The target is RelE, the toxin of a bacterial addiction module.

Target sequence: MKVIWTPQALQDSEAIWEYLVTKNPVAAVKMDELFETAAERLIEFPYMGHAGEISGTLEVFPHENYRLVYEVSGESVWILALVHTSQLWPPVK

Starting nanobody, numbered sequentially along the chain: QVQLQESGGGLVQAGGSLRLSCTVSGRLGLSAVLGWFRQAAGKGREFVAAMQWHRSTTYHTDSVKGRFTISKDSAKNTMYLQMNSLKPEDTAVYYCAHLRNPLGVRSPEEYDNWGQGTQVTVSS

In silico complex, binder last:
């Protein structure tokens, strides 16, 4: 089982990093570690997430303010998005 | 534990080109940076270029901007440094190195793993 970050999920992680690093570099580093740790746990426990808002996806919360959306396909876990809990998910339209 | 190995160095005439490779093993985190540094005889390690591995941001020192291009091949876990319009002052041992996140990208003391280096010699 391996974890693959989609281009959208990588873009989300970069945006979160850029937002946090200008305010608190320590918090930015910690948040990246939480995202990485959550994704690594999915290698061992791919179905630990709850059913996602989008059919066919699963979700975990690496931090109380961030949703990690993923799917399991074949021998891969696909990280689809990282979403702040104040944002709409799934996106309207 | 990230491990790094450089290759592609050699002797080239001024105005020539070389492409250096840095093959990476181990897991690269979300914010990982891979950098190129160089060390001329009797000098400290000097920043050349870097890239965030999973993201789009790249960095160059002013003296190589426009002449050197950093890139990667994710399938081969390899970073490249394309060096064009080489000058004798580019002569150095070139190293690739790993940094866990993009804080202090230009500072060699922030990097936690280093390759063994590859010699580039530019003759006039």
């Amino acid at each position: 089982m391996k974890v693959i970050w989609t281009p959208q999920a990588l873009q989300d992680s970069e945006a979160i990093w850029e937002y946090l690093v200008t305010k608190n570099p320590v918090a930015a580093v910690k948040m990246d570690e939480l995202f990485e740790t959550a994704a690594e746990r999915l290698i061992e426990f791919p179905y630990m997430g709850h059913a996602g808002e989008i059919s066919g996806t699963l979700e975990v919360f690496p931090h109380e303010n961030y949703r990690l959306v993923y799917e399991v396909s074949g021998e891969s876990v696909w990280i689809l998005a990282l979403v702040h809990t104040s944002q709409l998910w799934p996106p309207v339209k | 534990q990230v491990q790094l190995q450089e290759s592609g160095g050699g002797l080239v005439q001024a105005g020539g080109s070389l492409r250096l490779s840095c093959t990476v093993s181990g897991r690269l985190g979300l914010s990982a940076v891979l950098g190129w540094f160089r060390q001329a005889a009797g000098k400290g390690r000097e920043f050349v270029a870097a890239m965030q591995w999973h993201r789009s941001t790249t960095y160059h020192t002013d003296s190589v901007k426009g002449r050197f291009t950093i890139s990667k091949d994710s399938a081969k876990n390899t970073m490249y440094l394309q060096m064009n319009s080489l000058k004798p002052e580019d002569t150095a041992v070139y190293y690739c190195a790993h940094l866990r996140n993009p804080l202090g990208v230009r500072s060699p003391e922030e990097y936690d793993n280093w390759g063994q280096g590859t010699q580039v010699t530019v003759s006039s």

All structures and effects described here come from a structural model and remain unverified by experiment.

The first mutant, G29R in the binder's CDR1, is predicted to be advantageous. Glycine only grazes target E36, whereas arginine lies against it and forms a salt bridge with target E40. A long, positively charged side chain probably suits this acidic stretch of helix. Nearby, binder L30 loses its packing against E36, and binder S31 trades a hydrogen bond to target D32 for packing. The mutant becomes the best design so far.

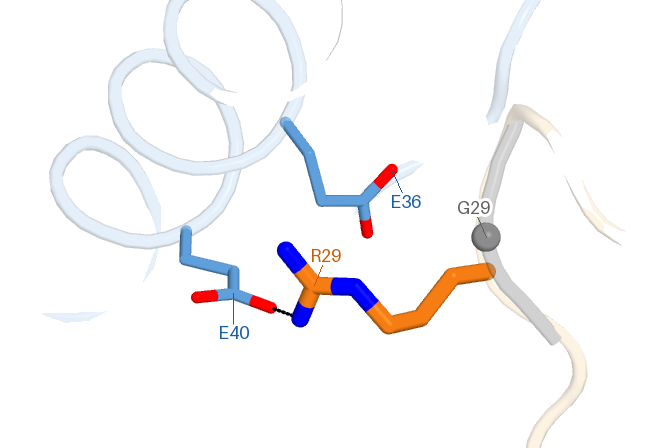
G29R beside target E36 and E40, with the old side chain in gray, the new one in orange and target residues in blue. The close-ups each come from a single predicted structure, whose polar contacts are dashed; the discussion ignores those that don't recur across predictions.

Q52R/S56A, in CDR2, is predicted to be severely damaging. Arginine 52 adds a salt bridge to target E14, but alanine 56 keeps neither of the serine's hydrogen bonds to that residue. Binder R55 also pairs with E14, abandoning its salt bridge to target D32. The new charge pairs may not make up for the disrupted network, and G29R alone is carried forward.

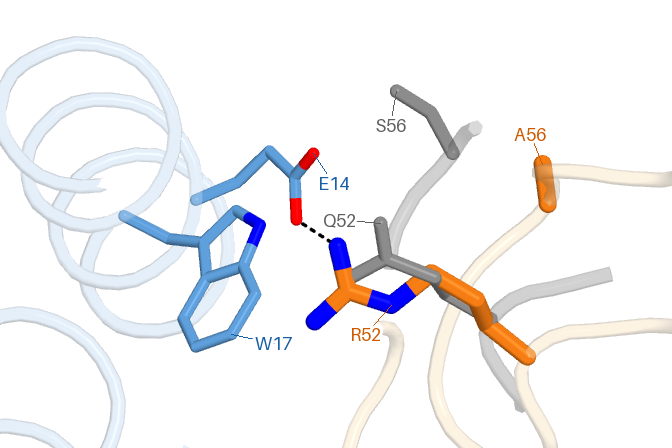
Q52R/S56A with target E14 and W17.

The model predicts R29L/L30I to be damaging. Leucine 29 still rests on target E36 but cannot form the salt bridge to E40. Isoleucine 30 keeps target W5 and the backbone hydrogen bond to E36, and exchanges packing on S13 for D32 and E36. The lost charge is a plausible cause, although the two replacements are not separated.

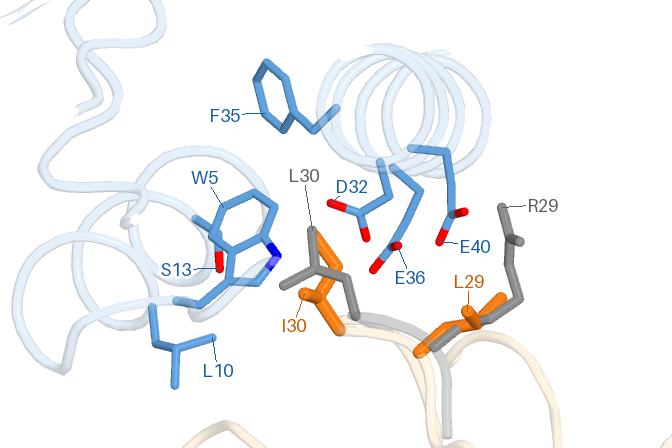
R29L/L30I with target W5, L10, S13, D32, F35, E36 and E40.

In CDR3, P102S/L103M is predicted to have a damaging effect. Binder P102 lies against the indole ring of target W17, which serine hardly reaches. Binder L103 covers target W17, P25 and V29, while methionine retains only V29. Poorer coverage of this hydrophobic patch probably contributes, even though binder Q52 and R55 gain contact with W17.

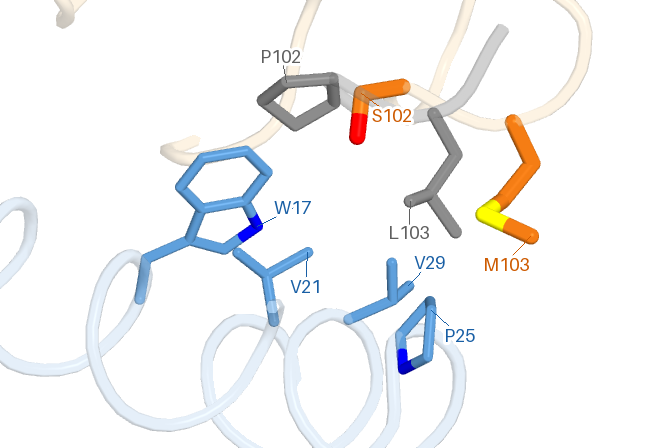
P102S/L103M with target W17, V21, P25 and V29.

For R29G/S107D, the prediction is damaging. Restoring glycine removes the salt bridge to target E40 and most of the contact with E36. Position 107, in CDR3, makes no consistent contact as either serine or aspartate. The result agrees with the earlier gain from G29R, though the added negative charge could also matter against this acidic surface.

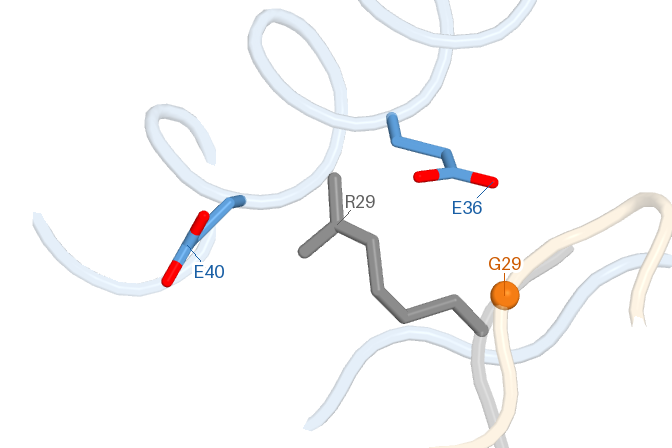
R29G with target E36 and E40.

L30V/S31T is predicted to be highly damaging, and the model cannot place the mutant reliably on the target. In the best design so far, L30 reaches target W5 and S13, and S31 sits against target D32. Valine is shorter than leucine, and both new residues branch at the β-carbon, which may fit poorly where CDR1 approaches the target closely.

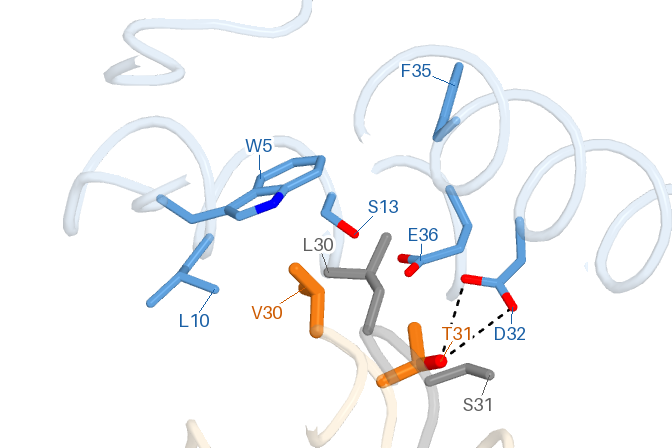
L30V/S31T with target W5, L10, S13, D32, F35 and E36.

The CDR2 mutant R55L/T57F is predicted to be strongly damaging, with no dependable binding geometry. Binder R55 forms a hydrogen bond to target S13 and a salt bridge to D32, while binder T57 hydrogen-bonds to E14. Leucine and phenylalanine side chains can do neither, so they would probably bury these polar groups without supplying partners.

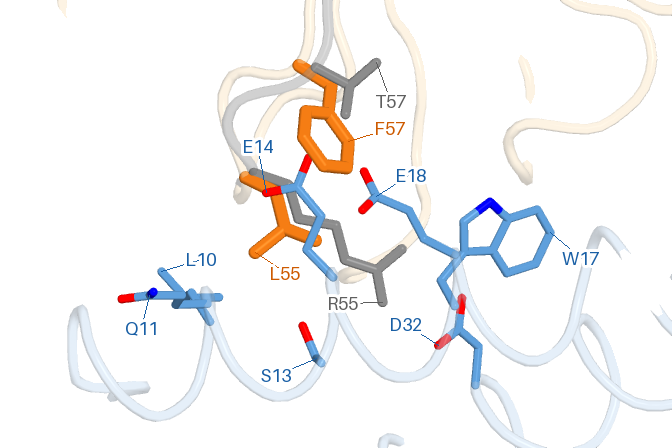
R55L/T57F laid onto the earlier design's pose, with target L10, Q11, S13, E14, W17, E18 and D32.

With R27M/N101G, the predicted effect is severely damaging, and the arrangement of the complex becomes uncertain. Methionine lacks the charge through which R27, in CDR1, pairs with target E36 and E40. N101 only brushes target V29, but glycine there could loosen CDR3. Either replacement may be responsible.

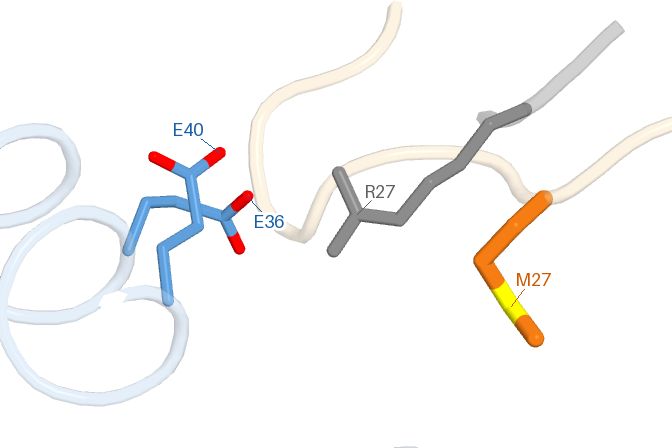
R27M with target E36 and E40.

A32G/R55K is predicted to be advantageous. Binder position 32, in CDR1, has no consistent target contact before or after. Lysine 55 preserves the salt bridge to target D32 and the packing on E14, and lies against W17 in place of S13. Binder R29 gains a salt bridge to target E33 and binder L30 adds packing on D32 and E36, while binder R27 lets go of E40. Lysine may fit better, or glycine may let CDR1 settle differently. Both replacements join G29R in the best design so far.

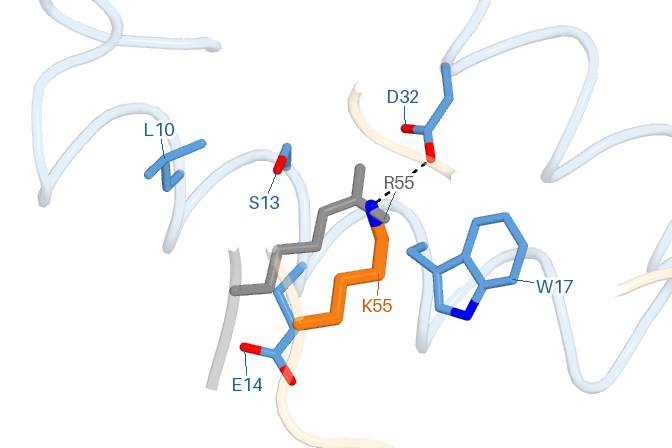
R55K with target L10, S13, E14, W17 and D32.

L30T/R100I is predicted to be very damaging and yields no trustworthy placement. Binder L30 now fits among target W5, S13, D32, F35 and E36, a partly aromatic pocket that small, polar threonine would probably underfill. In CDR3, isoleucine also removes the charge that pairs R100 with target E33.

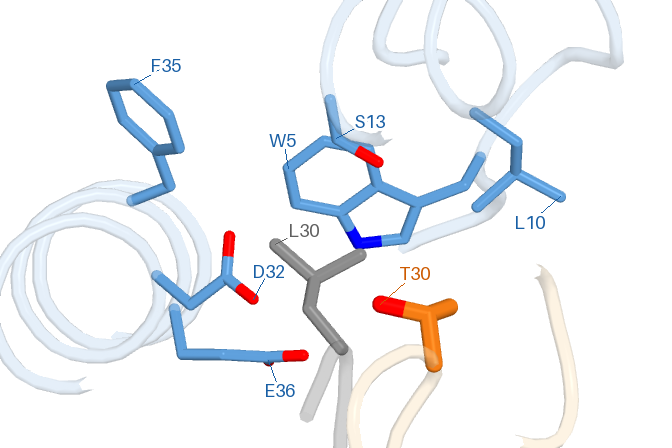
L30T laid onto the earlier design's pose, with target W5, L10, S13, D32, F35 and E36.

The model predicts a strongly damaging effect for K55V/R100Y and cannot settle on how it would bind. The replacements remove the basic partners of target D32 and E33, respectively. Valine is also probably too short to lie along target E14 and W17 as lysine does. As with the earlier uncharged replacements at these positions, the result suggests that positive charge matters, without showing which site matters more.

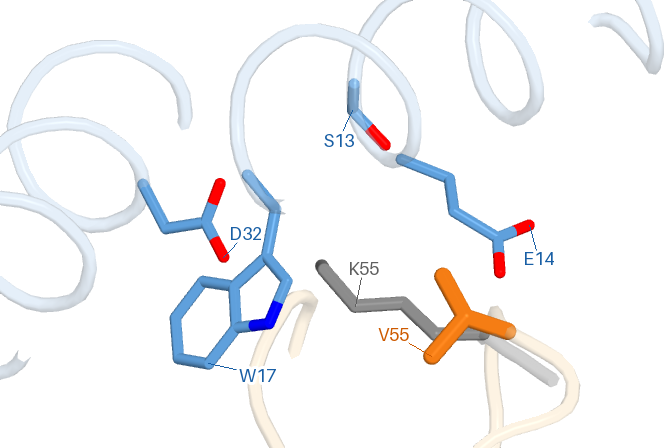
K55V laid onto the earlier design's pose, with target S13, E14, W17 and D32.

On its own, L103I is predicted to be damaging. Leucine touches both P25 and V29 of the target, whereas isoleucine touches only V29, as methionine did. Since leucine and isoleucine match in size and are both hydrophobic, shape is the likely difference: leucine branches farther from the backbone and appears better able to span the two residues.

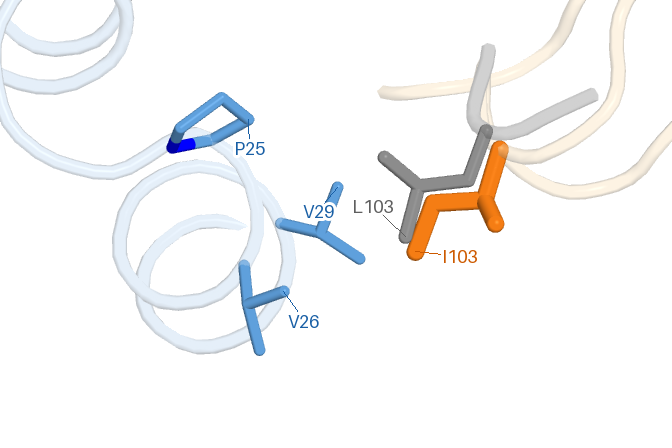
L103I with target P25, V26 and V29.

R27P/L103I is predicted to be severely damaging. Isoleucine again misses target P25, and proline gives up the salt bridge from R27 to target E36. Binder R29 loses target E33, and binder L30 loses its packing on S13 and E36. The penalty exceeds that of L103I alone, which implicates R27P, perhaps through both lost charge and a constrained CDR1 backbone.

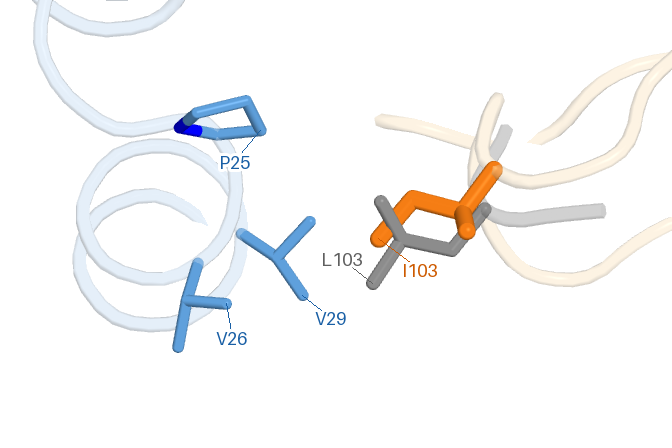
L103I with target P25, V26 and V29.

For R27K/L30E, the predicted outcome is highly damaging, with no well-defined complex. Lysine keeps the charge with which R27 engages target E36. Glutamate, however, would bring a carboxylate into the leucine's pocket, against target W5 and F35 and near the acidic D32 and E36. Burial and repulsion make L30E the likelier cause, although it is not tested alone.

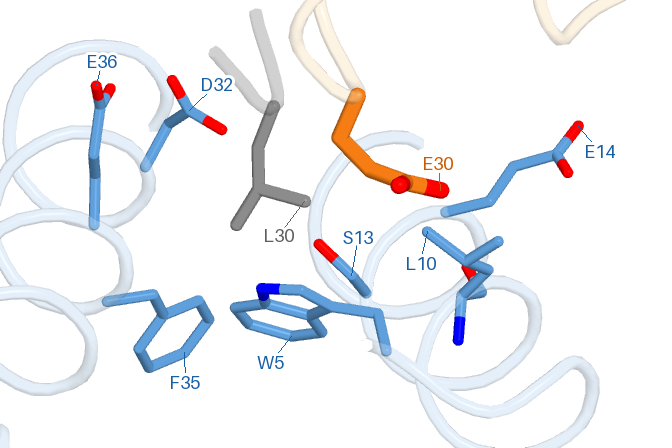
L30E with target W5, L10, S13, E14, D32, F35 and E36.

Q52M/L99A is predicted to be advantageous. Both glutamine and methionine at CDR2 position 52 rest on target W17, but the nonpolar, sulfur-containing side chain may complement the indole better. Position 99, in CDR3, has no consistent target contact in either form. Binder L103 additionally reaches target V26, possibly through a small adjustment of the loop. Neither replacement can be credited separately, and both enter the best design so far.

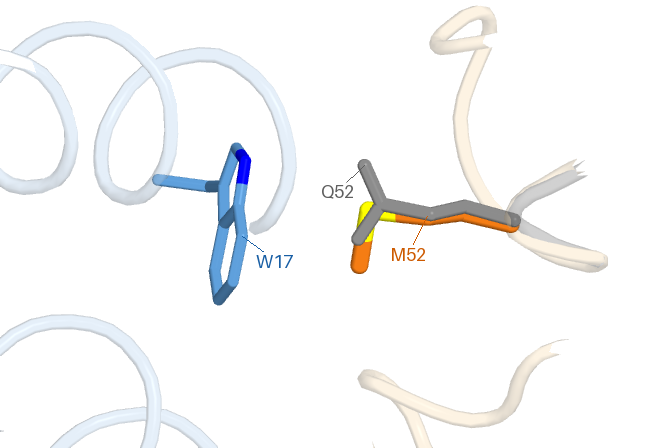
Q52M with target W17.

The CDR1 mutant R29K/L30I is predicted to be damaging. Lysine keeps the salt bridge to target E40 and the packing on E36 but loses E33, suggesting that arginine's broader charged group is better at linking separate carboxylates. Isoleucine retains target W5, D32, F35 and the backbone hydrogen bond to E36, but no longer packs against S13 or E36. Both conservative replacements thus thin the interface.

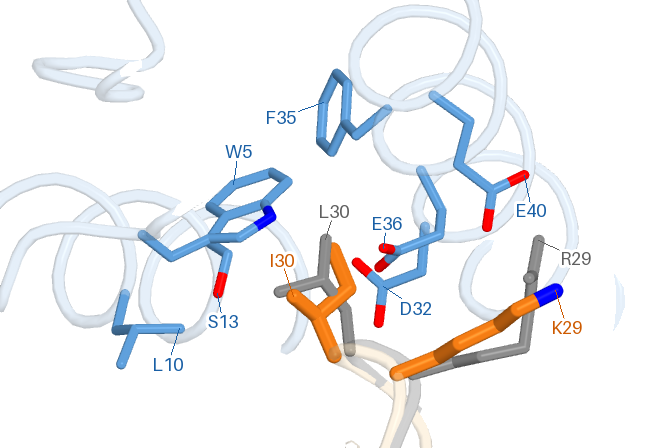
R29K/L30I with target W5, L10, S13, D32, F35, E36 and E40.

A strongly damaging effect is predicted for L28G/L103I, which the model cannot position with confidence. Isoleucine replaces a leucine that now covers target P25, V26 and V29, and this replacement was already unfavorable alone. Binder L28 has no consistent target contact, so contacts do not explain the greater severity. Glycine may deprive CDR1 of internal support.

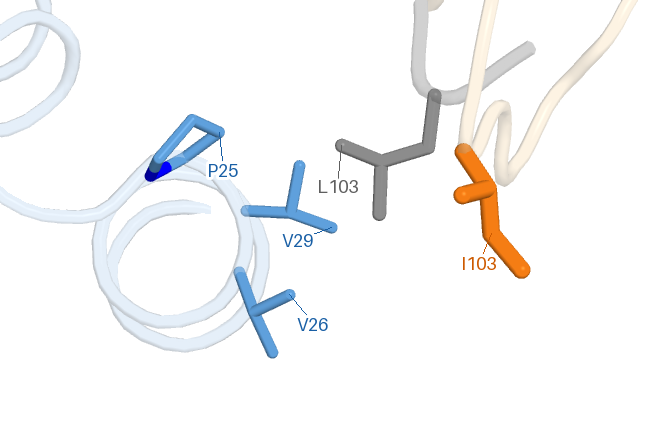
L103I laid onto the earlier design's pose, with target P25, V26 and V29.

R29Y is predicted to be damaging. Tyrosine still lies against target E36, but the salt bridges to E33 and E40 disappear. Binder R100 also loses its bridge to E33, and binder L30 its packing on E36. This single replacement suggests that bulk cannot substitute for arginine's charge and reach.

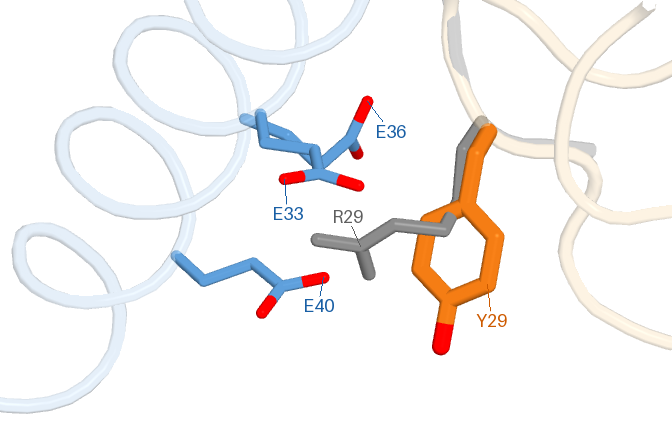
R29Y with target E33, E36 and E40.

The best design overall carries G29R/A32G/Q52M/R55K/L99A. It is predicted to be far better than the starting nanobody, and its interface is modelled with confidence.

Final sequence: QVQLQESGGGLVQAGGSLRLSCTVSGRLRLSGVLGWFRQAAGKGREFVAAMMWHKSTTYHTDSVKGRFTISKDSAKNTMYLQMNSLKPEDTAVYYCAHARNPLGVRSPEEYDNWGQGTQVTVSS

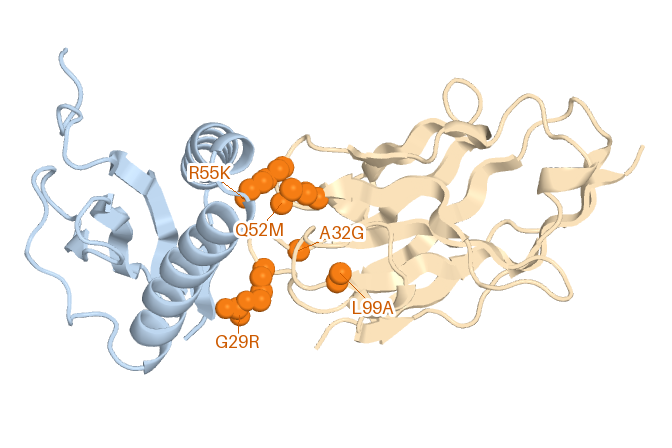
The final complex, with the target in pale blue, the binder in pale orange and side chains that differ from the start as orange spheres.

The predictions favor a binder that meets this largely helical, acidic surface with long basic side chains: arginine at 29 for target E33 and E40, lysine at 55 for D32, and arginine at 100 for E33. Binder R27 also appears worth keeping, although it is not among the final design's consistent contacts. Small polar side chains complete this network, with binder S31 hydrogen-bonding to target D32 and binder S56 to target E14.

For the hydrophobic contacts, the predictions favor leucine at 30 in the pocket formed partly by target W5 and F35, and leucine at 103 across target P25, V26 and V29. Binder M52, P102 and the aliphatic part of K55 cover target W17, while binder H54 rests on target L10. The changes to avoid are loss of positive charge opposite the acidic residues, shorter, β-branched or acidic side chains at 30, isoleucine at 103, and proline at 27. The evidence is most direct at 29 and 103, where single replacements were examined, and elsewhere rests on paired replacements or modelled contacts.